# A helical minibinder against PTS sugar transporter subunit IIA

The starting design is an 88-residue minibinder that rests three helices on its target, PTS sugar transporter subunit IIA from an unclassified Gemella. All structures and outcomes here are computed predictions, not measurements.

Target sequence: MIVDILKVNKTENIEGVYREVADYLHTNKILADKCVFFEELKHREELGSIKIYDDVYLPHILSENILKNIILRVDGYREKVLFILIGNADEEVRSKIFRIITKLLDRNFIEELFRYSKQEFEEKIKII

Starting design: MDEPIRELIREIFPGREEIQAALIENIRRADENPESGRLLAPFFDFALELEGVSGRQLRELSRLISEENKELGEIYGDEFERLIRRAQ

This is the structural model for those sequences.
Amino acid sequence: MIVDILKVNKTENIEGVYREVADYLHTNKILADKCVFFEELKHREELGSIKIYDDVYLPHILSENILKNIILRVDGYREKVLFILIGNADEEVRSKIFRIITKLLDRNFIEELFRYSKQEFEEKIKII
Amino acid sequence: MDEPIRELIREIFPGREEIQAALIENIRRADENPESGRLLAPFFDFALELEGVSGRQLRELSRLISEENKELGEIYGDEFERLIRRAQ
Repeated sequence: MIVDILKVNKTENIEGVYREVADYLHTNKILADKCVFFEELKHREELGSIKIYDDVYLPHILSENILKNIILRVDGYREKVLFILIGNADEEVRSKIFRIITKLLDRNFIEELFRYSKQEFEEKIKII
Repeated sequence: MDEPIRELIREIFPGREEIQAALIENIRRADENPESGRLLAPFFDFALELEGVSGRQLRELSRLISEENKELGEIYGDEFERLIRRAQ
């Protein structure tokens, strides 16, 4: 499972963040189809808001369109954005993801994740 | 928070005390501010997919919460129902 950070630039809204993320993921062969990605995010929004606080977005997808499992923190946007993207997960990856989402139930944990350096962020996610 | 809610959470996640405590605390905070409860939809989205939690359990959870706080119970009920329908 990949743990990474993407710094976005000159992004005025969440849709712009999604476009920069989709370009990054597609270029790195993590995402198969950008159009499908946007459709999946829209569908997820319809099931229940991915904006979980006024200042936090948690866009998440479980889909074959995701070629490599990734947790992606976005830096450089005015609000916190954390992607959880899962394509194919064995039991160990499923267990790890569920432990992570359980910790995200605590807003203080979210705040800590966004204060970490890149190295600290990667290390923290790995030890969960 | 009422004991029936705690009992149901223990039945959903038997032996998993960290998860139980996190859910109980999240619901308690949402009772004070319903905007705080929006984390449960993403959590149960993964729980339905990854952990075998049932739609019946989610419906019962929202029902018990509604007995304490109708507004919060309606929010969870609407969100959980959409998740359950997608899973079918």

Binder helix 3 lies centrally, setting L39, F43, F46 and L50 against a largely hydrophobic surface. Helix 2 follows the target helix bearing F98, T102 and L105, while helix 5 covers target L47. Residues belong to the binder unless assigned to the target. Each trial modifies the incumbent, the best design so far.

## Trial 1. Position 43

F to V at position 43 is expected to weaken the complex. The ring spans target F98, I101, T102 and L105, whereas valine reaches only I101 and L105, probably leaving this patch underfilled. The starting design stays.

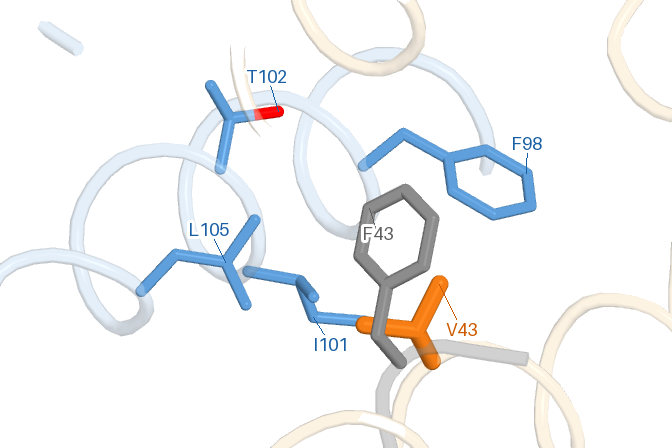
F to V at position 43 beside target F98, I101, T102 and L105, with the old side chain gray, the new orange and target residues blue. Each close-up shows one of several predicted models, with close polar atoms joined by dashes; the description keeps to bonds found in a majority of the models.

## Trial 2. Position 22

Modelled with the target, the variant with A to N at position 22 seems no different as a binder. Either side chain rests on target L105 from helix 2, and the substitution is not kept.

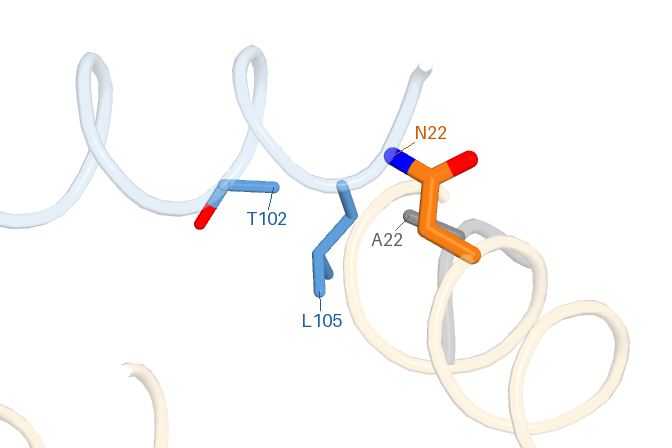
A to N at position 22, with target T102 and L105.

## Trial 3. Positions 26, 36, 43 and 48

N to A at position 26, S to A at 36, F to M at 43 and L to R at 48 are together predicted to be strongly unfavorable. A26 gives up a hydrogen bond to the backbone of target L105, and M43 retains only target F98 and I101. These losses are plausible causes, since positions 36 and 48 have little or no target contact.

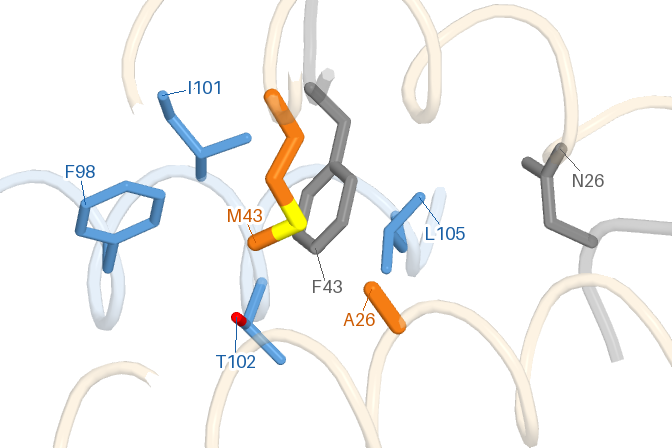
F to M at position 43 and N to A at 26, with target F98, I101, T102 and L105.

## Trial 4. Position 86

Set against the incumbent, R to K at position 86 gives far superior predicted binding. Both residues lie on target L47, but lysine avoids the arginine's close approach to target R44, and E79 settles on target G48. Reduced repulsion between positive charges may contribute. This variant becomes the incumbent.

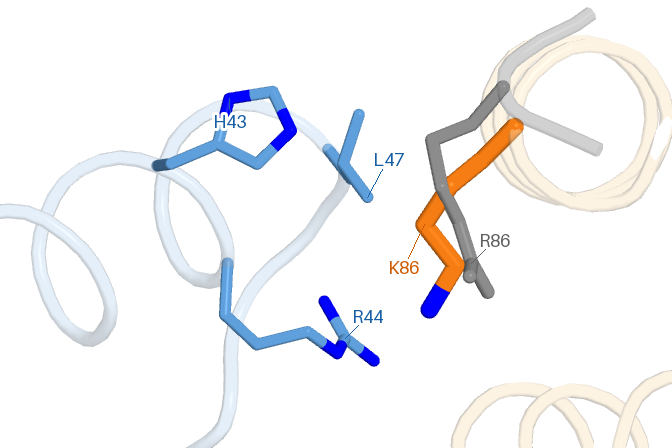
R to K at position 86, with target H43, R44 and L47.

## Trial 5. Positions 23, 35, 42 and 46

L to M at position 23, E to A at 35, P to M at 42 and F to M at 46 are expected to weaken the complex greatly. M42 extends to target I50, I52 and L58, but M46 loses target L62 and I84. Positions 23 and 35 are peripheral here, so the missing ring is a likely, though unisolated, cause.

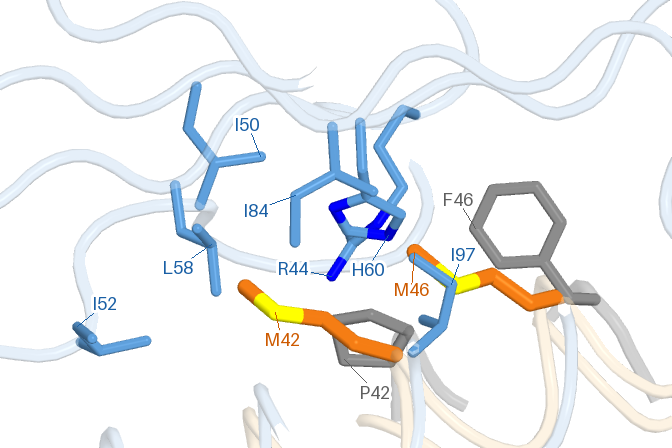
F to M at position 46 and P to M at 42 near target I52, L58, H60 and I84, with the old binder laid onto the new pose.

## Trial 6. Positions 13, 23, 41 and 79

With F to W at position 13, L to V at 23, A to K at 41 and E to Q at 79, the modelled binder seems much weaker. Loop residue 13 leaves target F98, V23 makes no lasting contact, and Q79 leaves target G48. A new hydrogen bond from K41 to the backbone of target L47 apparently cannot compensate.

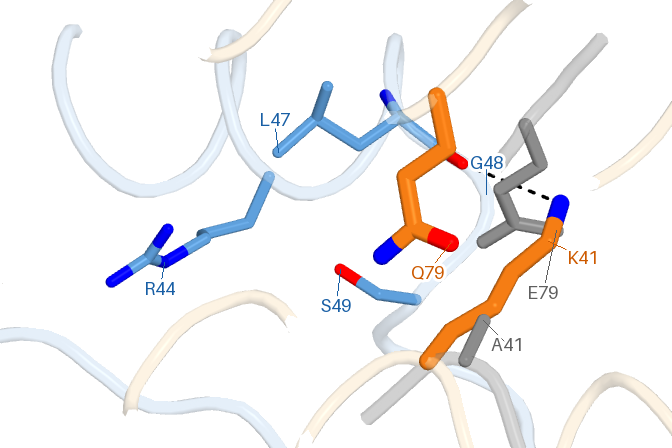
E to Q at position 79 and A to K at 41, with target R44, L47, G48 and S49.

## Trial 7. Positions 19, 35, 38 and 43

The prediction for I to Q at position 19, E to H at 35, R to N at 38 and F to I at 43 is strongly unfavorable. The variant cannot be placed reliably, so its contacts are unknown. In the incumbent, I19 and F43 both cover target F98, which a polar amide and a shorter branched chain may do poorly.

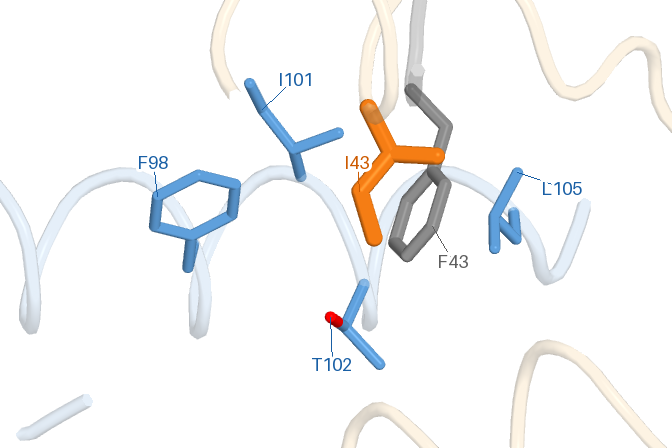
F to I at position 43, with target F98, I101, T102 and L105.

## Trial 8. Positions 39, 43 and 49

Against the incumbent, L to K at position 39, F to A at 43 and E to M at 49 give far inferior computed binding. The binder shifts. K39 forms a salt bridge with target D54 but abandons target L104 and L105, A43 only grazes the surface, and M49 loses target L62 and R94. The ion pair seems a poor exchange for hydrophobic packing.

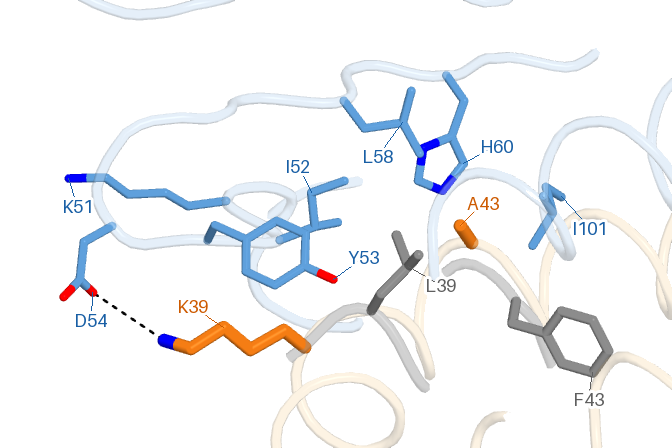
L to K at position 39 and F to A at 43, with target I52, D54, H60 and I101.

## Trial 9. Positions 39, 42, 79 and 83

L to E at position 39, P to A at 42, E to G at 79 and L to K at 83 are expected to weaken the complex greatly. No dependable pose emerges. Charges replace leucines that covered target I52, L104, L105 and L47, and burying them would probably be costly.

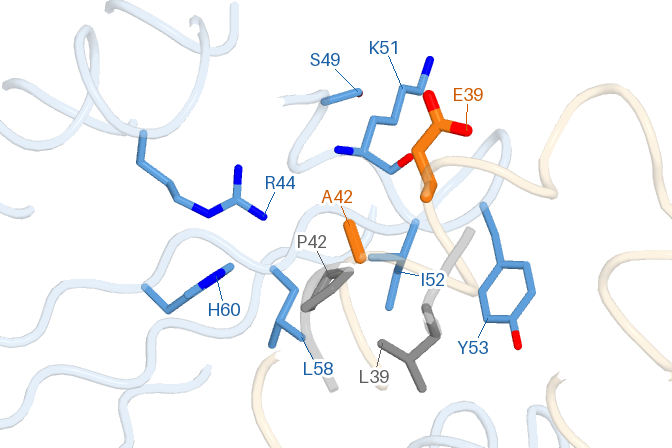
L to E at position 39 and P to A at 42 near target I52, Y53 and H60, with the variant laid onto the earlier pose.

## Trial 10. Positions 23, 38, 43 and 50

With L to F at position 23, R to P at 38, F to K at 43 and L to T at 50, the modelled binder seems far weaker. Its placement is too uncertain for contacts to explain this. Proline may distort helix 3, lysine brings charge to a hydrophobic patch, and threonine offers less surface to target L62 and I97.

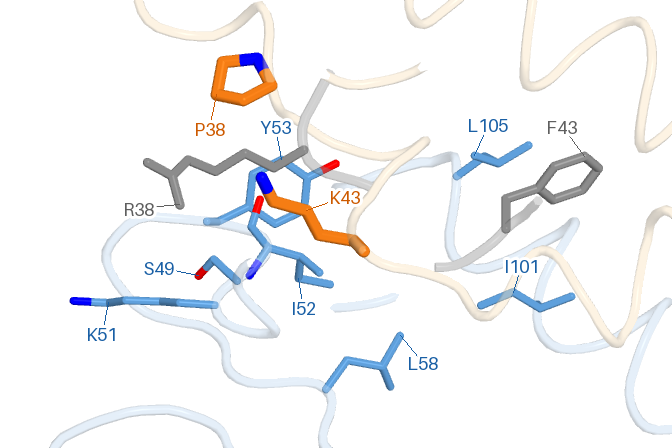
F to K at position 43 and R to P at 38 near target I52, I101 and L105, with the variant laid onto the earlier pose.

## Trial 11. Positions 22, 42 and 78

A to N at position 22, P to V at 42 and D to E at 78 are predicted to be strongly favorable. Where proline met only target H60, valine also reaches target L58 and I101, and it restores a backbone NH within helix 3. Residue 22 moves from target L105 to T102, E78 stays outside the interface, and R16 gains a salt bridge to target E91.

Since N22 alone was neutral, valine is the likeliest contributor, although it is not tested separately. All three substitutions are carried forward.

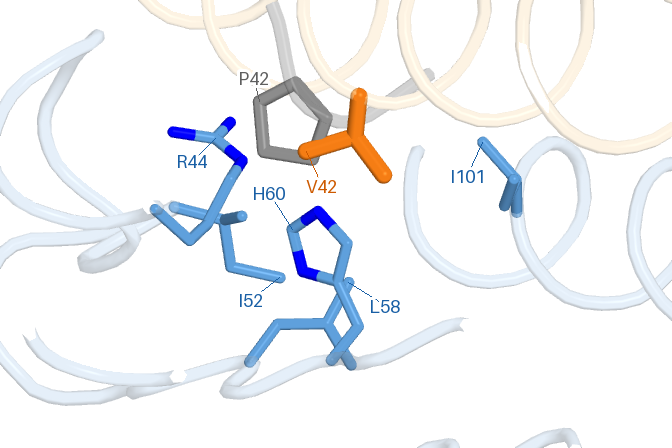
P to V at position 42, with target L58, H60 and I101.

## Trial 12. Position 39

Set against the incumbent, L to F at position 39 gives indistinguishable predicted binding. Both side chains touch target I52, Y53, L104 and L105, suggesting that hydrophobic character matters more here than exact shape. Leucine stays.

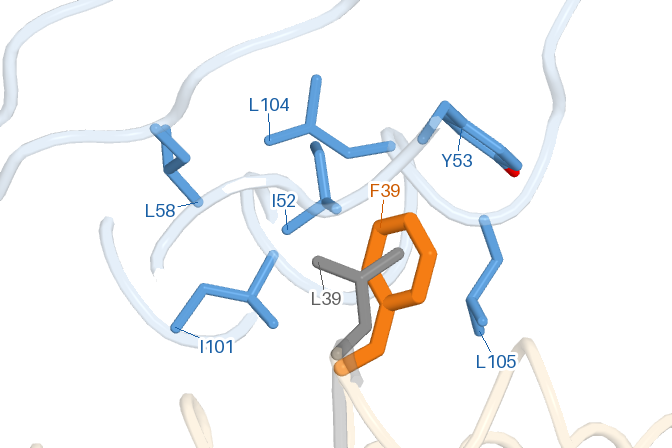
L to F at position 39, with target I52, Y53, L104 and L105.

## Trial 13. Position 38

R to Q at position 38 is expected to weaken the complex greatly. Glutamine keeps target I52 but loses the packing and backbone hydrogen bond at target S49. Elsewhere, E79 loses its salt bridge to target R44, and L83 leaves target L47. Arginine's reach from helix 3 to this target loop may steady the neighboring contacts.

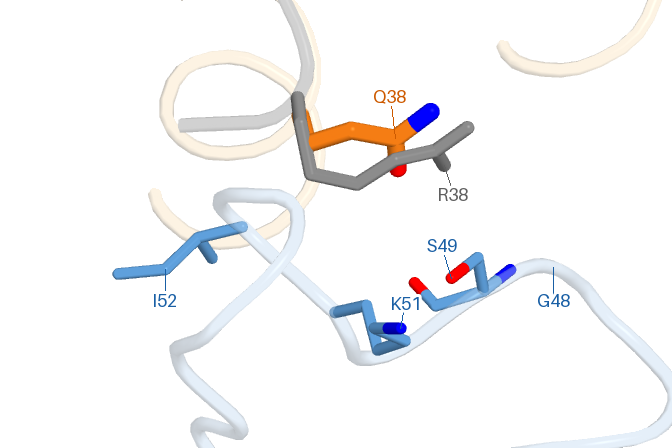
R to Q at position 38, with target G48, S49, K51 and I52.

## Trial 14. Positions 19, 29, 45 and 86

With I to Y at position 19, R to Q at 29, D to E at 45 and K to R at 86, the modelled binder seems stronger. Y19 keeps target F98 and adds hydrogen bonds to target E91 and the backbone of target S95. E45 preserves the bonds to target R44 and H60 while adding packing against that arginine. Q29 loses a backbone hydrogen bond to target L105.

The gains apparently outweigh the return of R86 beside target R44, which reverses trial 4. All four substitutions enter the incumbent.

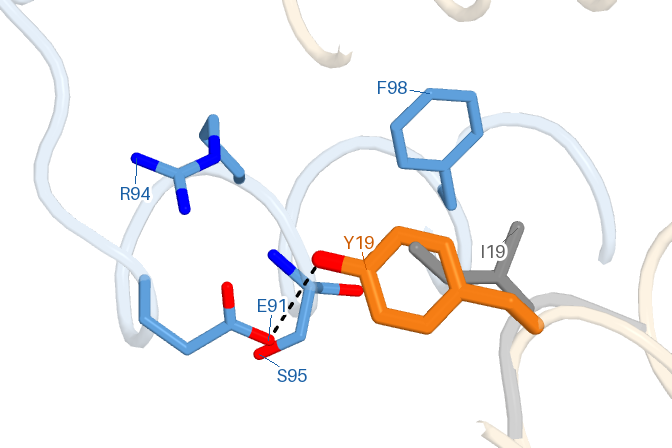
I to Y at position 19, with target E91, R94, S95 and F98.

## Trial 15. Positions 19, 22 and 45

Y to H at position 19, N to L at 22 and E to F at 45 have essentially no predicted effect. H19 and F45 keep their packing but lose their polar bonds, while L22 spreads onto target F98 and R99. Gains and losses may cancel, and the incumbent stays.

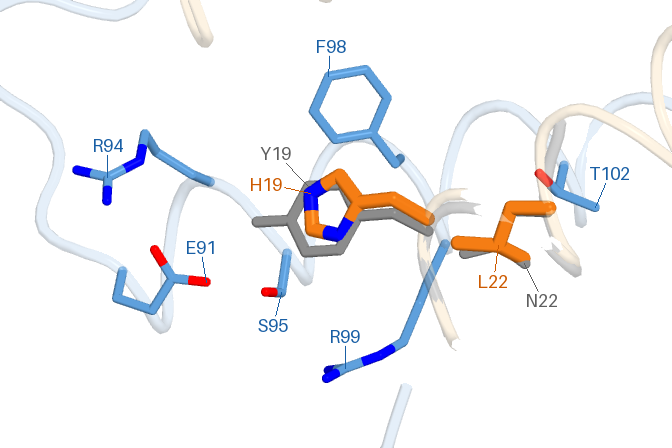
Y to H at position 19 and N to L at 22, with target E91, S95, F98, R99 and T102.

## Trial 16. Positions 26, 35, 46 and 82

Against the incumbent, N to V at position 26, E to W at 35, F to Y at 46 and R to V at 82 give far inferior computed binding. Although W35 covers more of the target loop, the valines forfeit hydrogen bonds to target T102 and L47. Y46 loses target L62 and I84, as methionine did, perhaps because its hydroxyl suits that nonpolar site poorly.

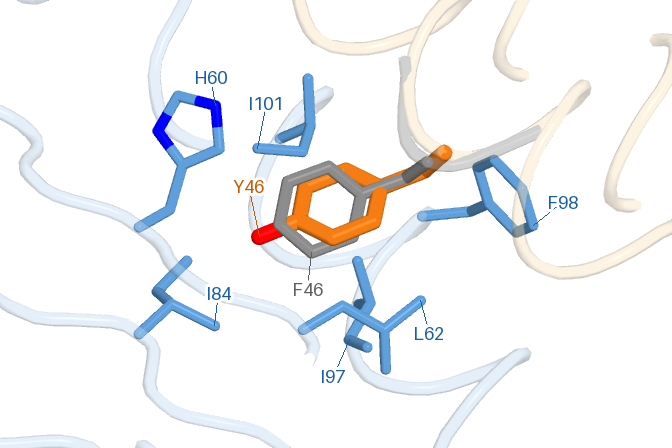
F to Y at position 46, with target H60, L62, I84 and I97.

## Trial 17. Positions 18, 50 and 82

E to F at position 18, L to F at 50 and R to P at 82 are expected to weaken the complex greatly. F50 gains target A89 and F98, but F18 loses a salt bridge to target R99, and Y19 its hydrogen bond to target E91. P82 drops the hydrogen bond to target L47 and may disrupt helix 5.

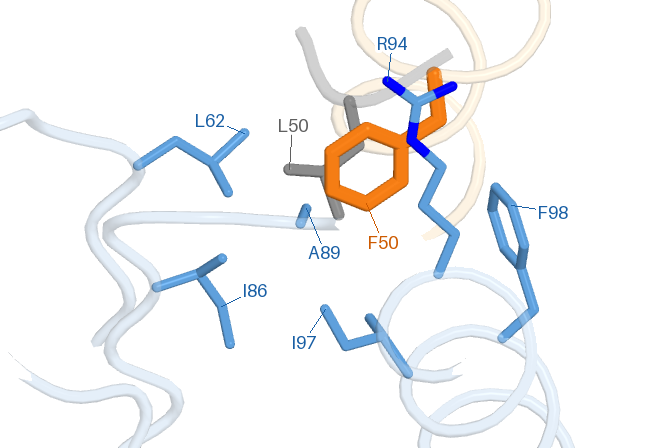
L to F at position 50, with target L62, A89, R94, I97 and F98.

## What the target asks of a binder

The best design comes from trial 14 and is predicted to bind far better than the start. It differs by Y19, N22, Q29, V42, E45 and E78.

Final design: MDEPIRELIREIFPGREEYQANLIENIRQADENPESGRLLAVFFEFALELEGVSGRQLRELSRLISEENKELGEIYGEEFERLIRRAQ

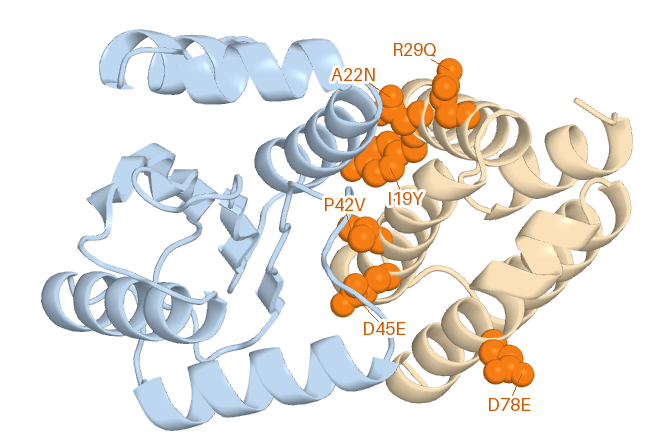
The final complex, with the target pale blue, the binder pale orange and side chains that differ from the start as orange spheres.

The predictions favor a hydrophobic face on helix 3: leucine or phenylalanine at 39, valine at 42, phenylalanine at 43 and 46, and leucine at 50. Around it, they favor arginine at 38 and 82 near target L47 to S49, an acid at 45 facing target R44, and tyrosine at 19 reaching target E91, though a less polar combination at 19, 22 and 45 fares similarly. At 86, the isolated comparison favors lysine, despite the final arginine.

Single substitutions support the preferences at 38, 39, 43 and 86; the rest are inferred from combined changes. The predictions discourage shrinking F43, replacing F46, charging the hydrophobic face, shortening R38 and introducing proline into the contact helices.